A minibinder on the helices of a sigma factor

The starting design was a 63-residue minibinder that laid two helices against a mostly helical surface of its target, a Sigma-70 family RNA polymerase sigma factor from Eubacteriales. Every structure and outcome described here was computed, and none was measured in a laboratory.

Target sequence: MKQERVIAILDFYRDIDKTVTMNERVIRNLEDQYYSTLGAVNSDGMPHGKGGVSNPVERVVLNIPQSVSDTIANMRRENEKLTAIKGEILSELNALNYREKAVIYGFYIDGLQWERLSQRVNYSPRQCRNIRNIALERLAKRFEQNKRISHYVFPEK

Starting binder sequence: SNLSPEQKAGIAIIVLNFVELYKEEKDPKDTEMLLKRGVSGVLSPDEYRAASDQLKKAIKELQ

On the binder's first helix, Ile14, Phe18, Leu21 and Tyr22 covered a largely nonpolar patch that included the target's Met22, Val26, Val68 and Met75. Beside it, binder Glu24 and Glu25 formed salt bridges with target Arg25 and Lys18. From the second helix, Arg37 paired with target Asp15, and Val42 rested against target Met75 and Glu78. Each mutant was made from, and compared with, the best design up to that point, called the template.

The first mutant combined L16N and D30K. Binder Leu16 had no steady target contact, and Asp30 only grazed target Arg14. Predicted binding was greatly improved, and this mutant became the template. Asn16 also lacked a steady partner, while Lys30, though near the like charge of target Arg14, formed a salt bridge with target Asp15. That pairing was a plausible source of the gain, but neither swap was tested alone.

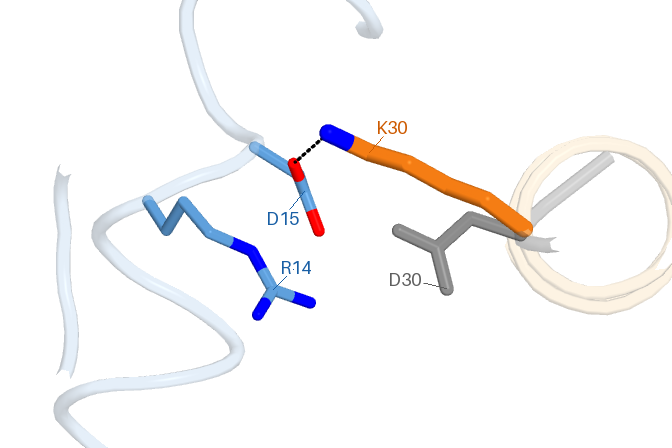
D30K beside target Arg14 and Asp15, with the old side chain in gray, the new one in orange and target residues in blue. The close-ups each come from a single predicted structure, whose polar contacts are dashed; the text counts only contacts that most of the models share.

M33K replaced a methionine that brushed the target's Asp11 and Asp15. Predicted binding was essentially unchanged, and the swap was not kept. The lysine bridged to both aspartates, but the binder shifted, gaining contact with target Pro65 while its own Ile14 left target Val68 and Thr71. Gains and losses may have cancelled.

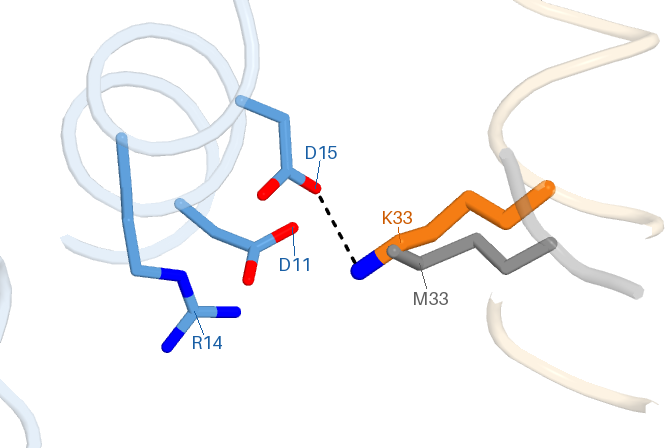
M33K with target Asp11, Arg14 and Asp15.

L21F came with L43K. Binder Leu21 had lain against target Met22, Arg25 and Val26, and Leu43, in a loop, had just reached target Thr71. The mutant ranked far lower. It could not be placed reliably on the target, perhaps because the ring crowded the patch or the new charge was poorly accommodated.

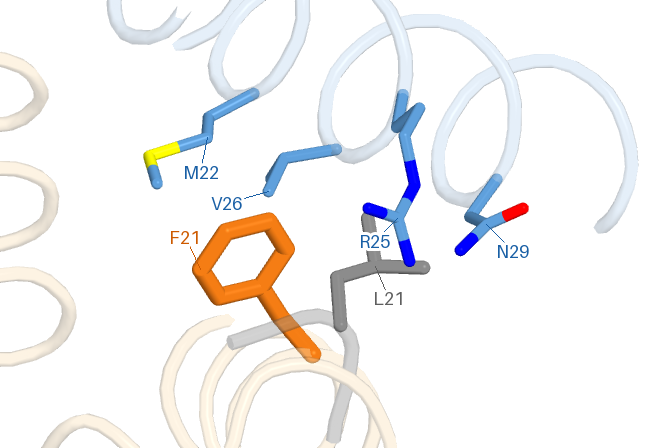
L21F with target Met22, Arg25, Val26 and Asn29.

L21V shortened the same leucine, while K30E reversed the charge paired with target Asp15. This mutant scored below the template. Val21 kept the leucine's neighbors, but Glu30 held no steady contact. The lost salt bridge offered a likely explanation, although the smaller valine may have contributed.

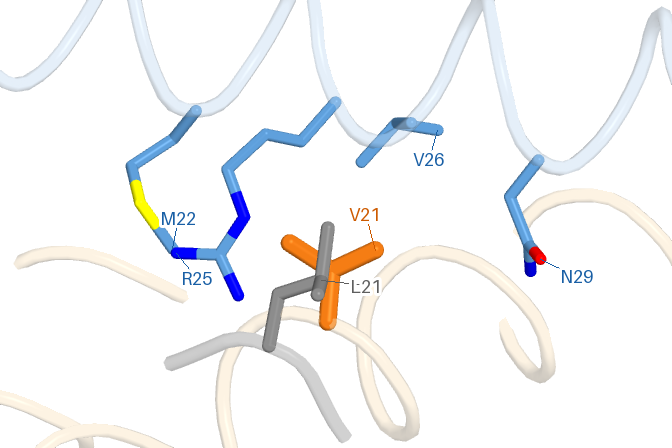
L21V with target Met22, Arg25, Val26 and Asn29.

R37Q removed an arginine that, in the template, paired with target Asp11 and leaned on target Pro155. The predicted effect was negative. Glutamine still touched the proline but made no salt bridge, suggesting that positive charge mattered at this acidic site.

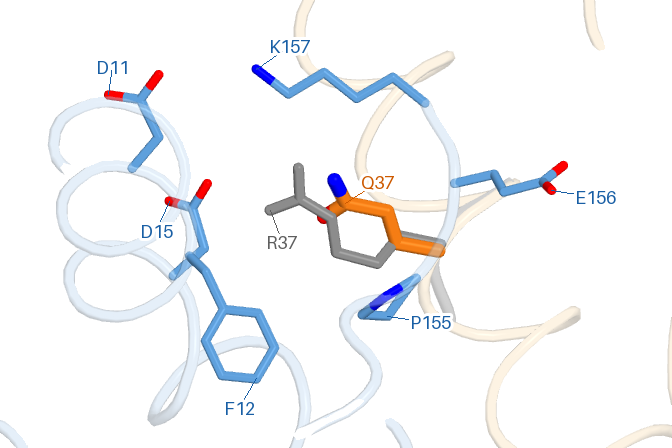
R37Q with target Asp11, Phe12, Asp15 and Pro155.

L21A and K30G cut back both the leucine on the nonpolar patch and the lysine facing target Asp15. The pair ranked worse. Ala21 touched target Arg25 and made a backbone hydrogen bond to it, but no longer reached target Met22 or Val26, and Gly30 had no lasting partner. Lost packing, lost charge pairing or both could have been responsible.

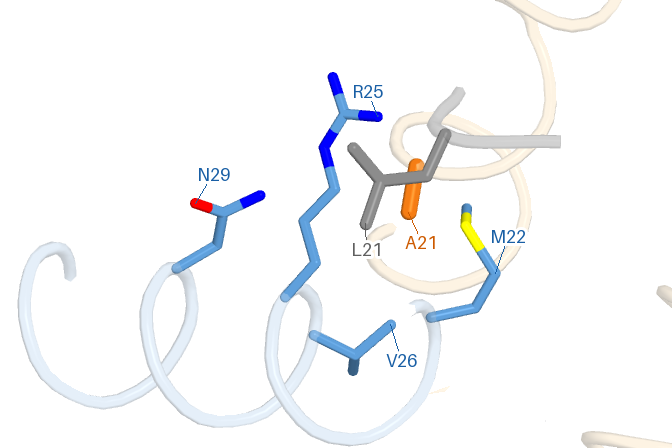
L21A with target Met22, Arg25, Val26 and Asn29.

F18W enlarged the binder ring that sat against target Val26 and Met75. Predicted binding was sharply reduced, and no dependable arrangement of the complex emerged. Tryptophan is also aromatic and hydrophobic, so its bulk or shape was the likely difficulty.

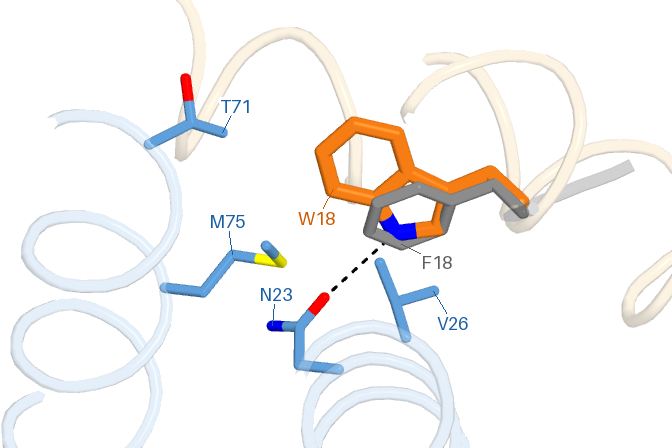
F18W with target Asn23, Val26, Thr71 and Met75.

I14S put a small polar residue where the template's isoleucine met target Leu30, Val68 and Thr71. The mutant scored far below the template, and its position on the target was uncertain. Serine probably could not cover the nonpolar surface that isoleucine had buried.

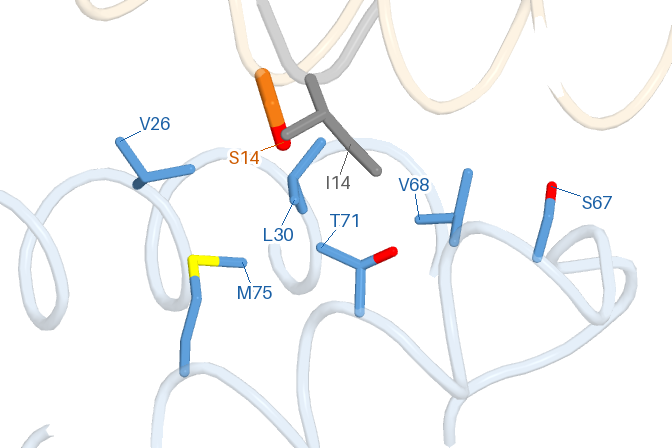
I14S, laid onto the template's pose, with target Val26, Leu30, Val68 and Thr71.

I14E placed a charge at that same site, and the accompanying Q7H replaced a glutamine lying against target Ser67. This mutant ranked lower. The binder sat differently, with His7 making no steady contact and Glu14 only skimming target Met22, Asn23, Val26 and Met75. The cost of burying a carboxylate may have driven the move, though the swaps were not separated.

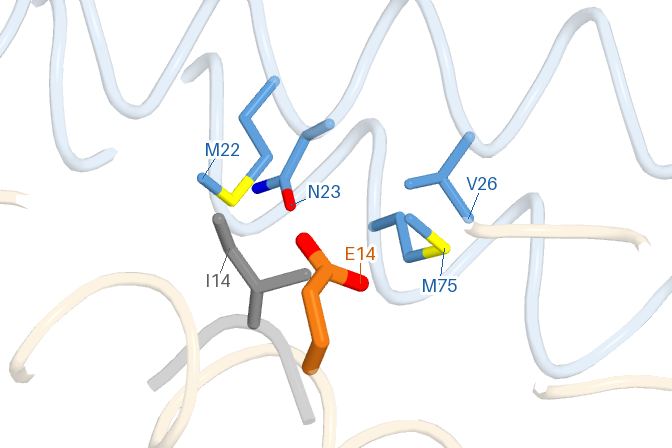
I14E, with the old binder laid onto the new pose, near target Met22, Asn23, Val26 and Met75.

G10L and V42F added bulk to both helices. Binder Gly10 had lightly touched target Ser67 and Val68, and Val42 had rested on target Met75 and Glu78. Predicted binding was reduced. In a shifted complex, Leu10 met target Leu30 and Thr71, Phe42 met target Asn74 and Met75, and binder Ile14 lost target Val68 and Thr71. Either larger side chain may have displaced a better fit.

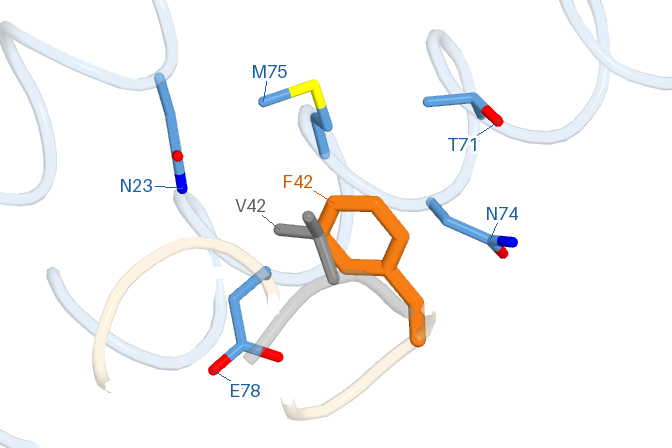
V42F with target Thr71, Asn74, Met75 and Glu78.

L34I and R37N altered the second helix, where Leu34 had touched target Asp15 and Arg37 had engaged target Asp11 and Pro155. The predicted effect was strongly negative, with no trustworthy placement of the binder. Losing the arginine's charge probably contributed, as with R37Q, but the part played by isoleucine was unresolved.

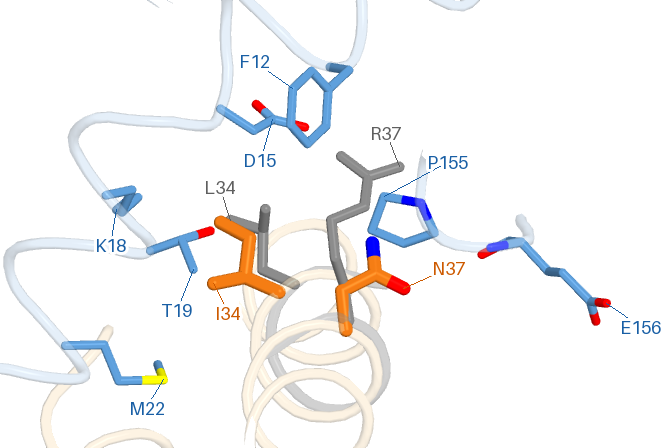
L34I and R37N with target Phe12, Asp15, Lys18, Thr19 and Pro155.

F18I and Y22W changed the binder's phenylalanine on target Val26 and Met75 and its tyrosine on target Met22. The mutant ranked far worse and gave no reliable complex. Together with F18W, this hinted that position 18 was sensitive to shape, although the larger ring at binder position 22 could also have been the cause.

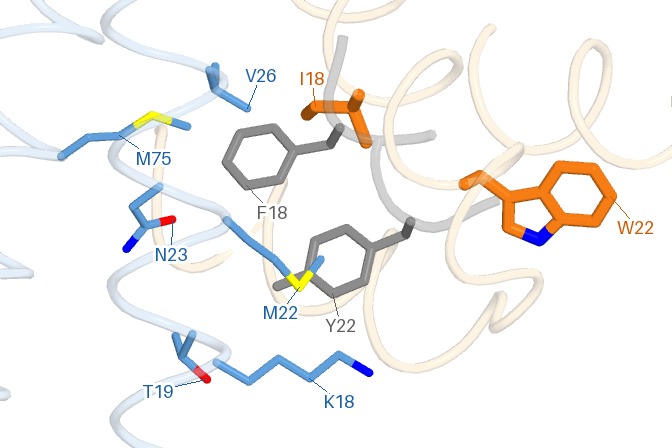
F18I and Y22W with target Thr19, Met22, Val26 and Met75.

Y22M removed that tyrosine ring from target Met22, while E24D shortened the glutamate paired with target Arg25. Predicted binding was greatly reduced, and the binder found no well-defined position. Loss of a broad aromatic surface or the shorter reach of aspartate might each have mattered.

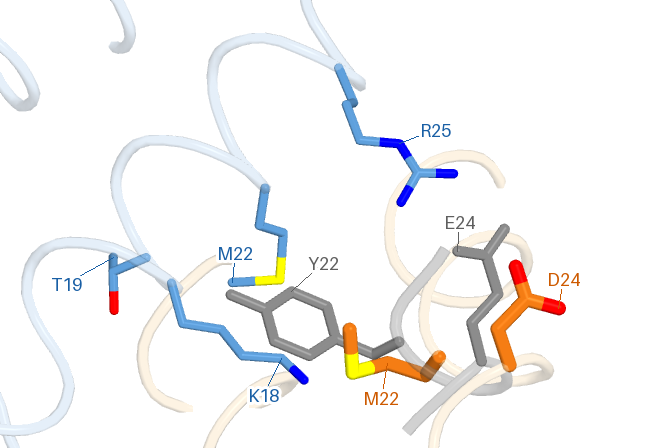
Y22M and E24D with target Lys18, Thr19, Met22 and Arg25.

M33E introduced an acid where methionine had grazed target Asp11 and Asp15. It scored far below the template. Glu33 lay close to both aspartates, and the binder shifted. Since lysine had caused a similar shift without penalty, repulsion between like charges was the likely reason.

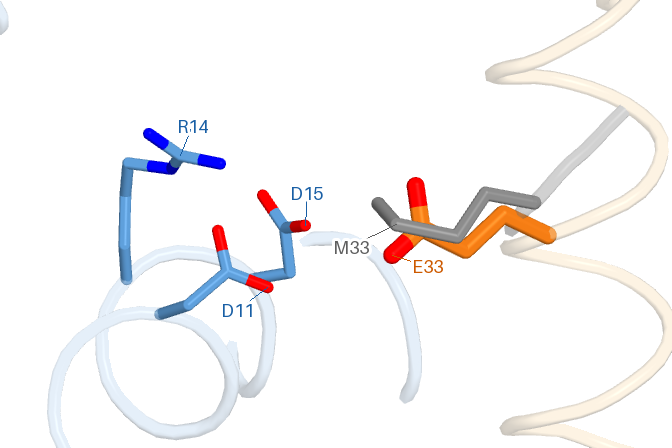
M33E with target Asp11, Arg14 and Asp15.

V42I added one carbon to the valine against target Met75 and Glu78. The mutant ranked lower. Isoleucine touched the same residues, so the contacts did not explain the result, though space may have been tight.

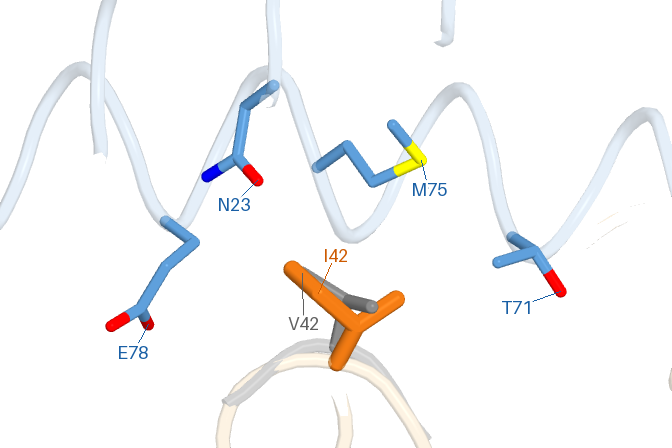
V42I with target Asn23, Thr71, Met75 and Glu78.

E24Q and E25D altered the glutamates bridged to target Arg25 and Lys18, respectively. The mutant ranked about level with the template, which was retained. The binder shifted, and Asp25 kept its salt bridge while Gln24 had no steady partner. The charge at binder position 24 thus seemed dispensable, at least in this combination.

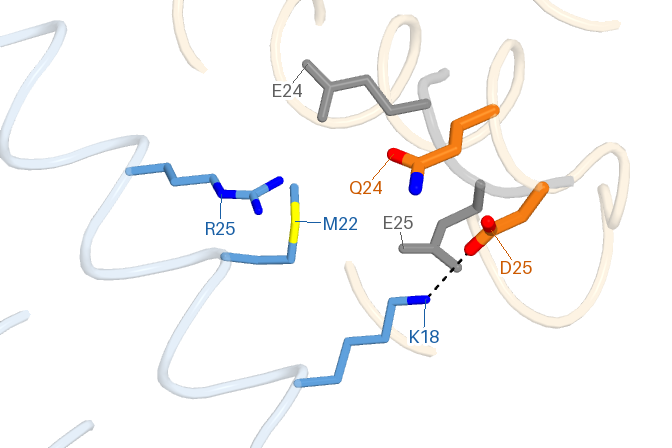
E24Q and E25D with target Lys18, Met22 and Arg25.

N17A trimmed a first-helix asparagine that touched target Val26 and hydrogen-bonded to target Asn29. Predicted binding was improved, and the mutant became the template. Ala17 only brushed target Met22, Val26 and Asn29. The binder shifted, bringing its Glu6 onto target Pro65 and its Ile13 onto target Asn29 and Leu30, while its Ile14 left target Val68 and Thr71. Similar shifts had occurred without benefit, so these contacts alone did not explain the gain. Alanine may have helped by favoring the helix or by removing a polar group from a nonpolar surface.

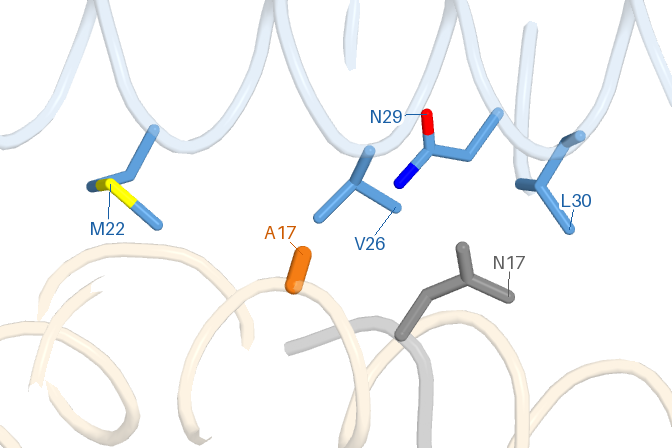
N17A with target Met22, Val26, Asn29 and Leu30.

V42W replaced the valine that now lay against target Asn74, Met75 and Glu78. It ranked far worse than the new template. Tryptophan met target Thr71, Asn74 and Met75, and the binder moved, giving up the contacts just gained by its Glu6 and Ile13. As with isoleucine and phenylalanine here, excess bulk was the probable cause.

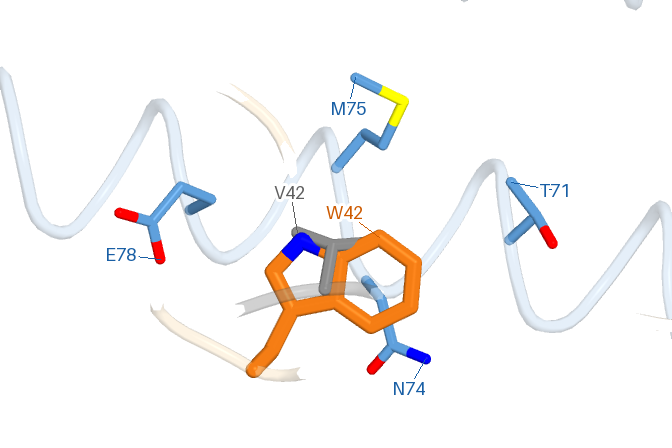
V42W with target Thr71, Asn74, Met75 and Glu78.

The best design overall carried L16N, N17A and D30K. It ranked far higher than the start, and its interface was predicted with confidence.

Final binder sequence: SNLSPEQKAGIAIIVNAFVELYKEEKDPKKTEMLLKRGVSGVLSPDEYRAASDQLKKAIKELQ

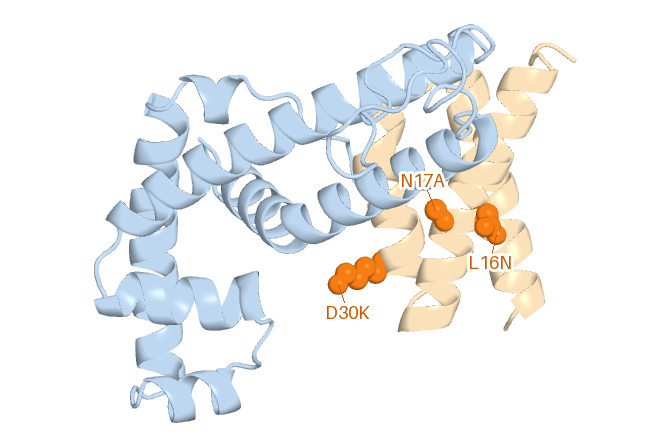
The whole final complex, with the target in pale blue, the binder in pale orange and the side chains that differ from the start as orange spheres.

The predictions favored a binder with closely fitted nonpolar side chains over the target's Met22, Val26 and Leu30. In the best design, Ile13, Ile14, Phe18 and Leu21 supplied them, alongside a small alanine at position 17, while a compact Val42 met target Met75. Binder Leu21 and Tyr22 seemed worth keeping, though they were changed only in paired swaps. Opposite the target's Asp11 and Asp15, the predictions favored positive charge from binder Lys30 and Arg37, while a further lysine at position 33 added nothing evident. They weighed against an acid at binder position 33, loss of the arginine at 37, a polar residue at 14, tryptophan at 18 and side chains larger than valine at 42.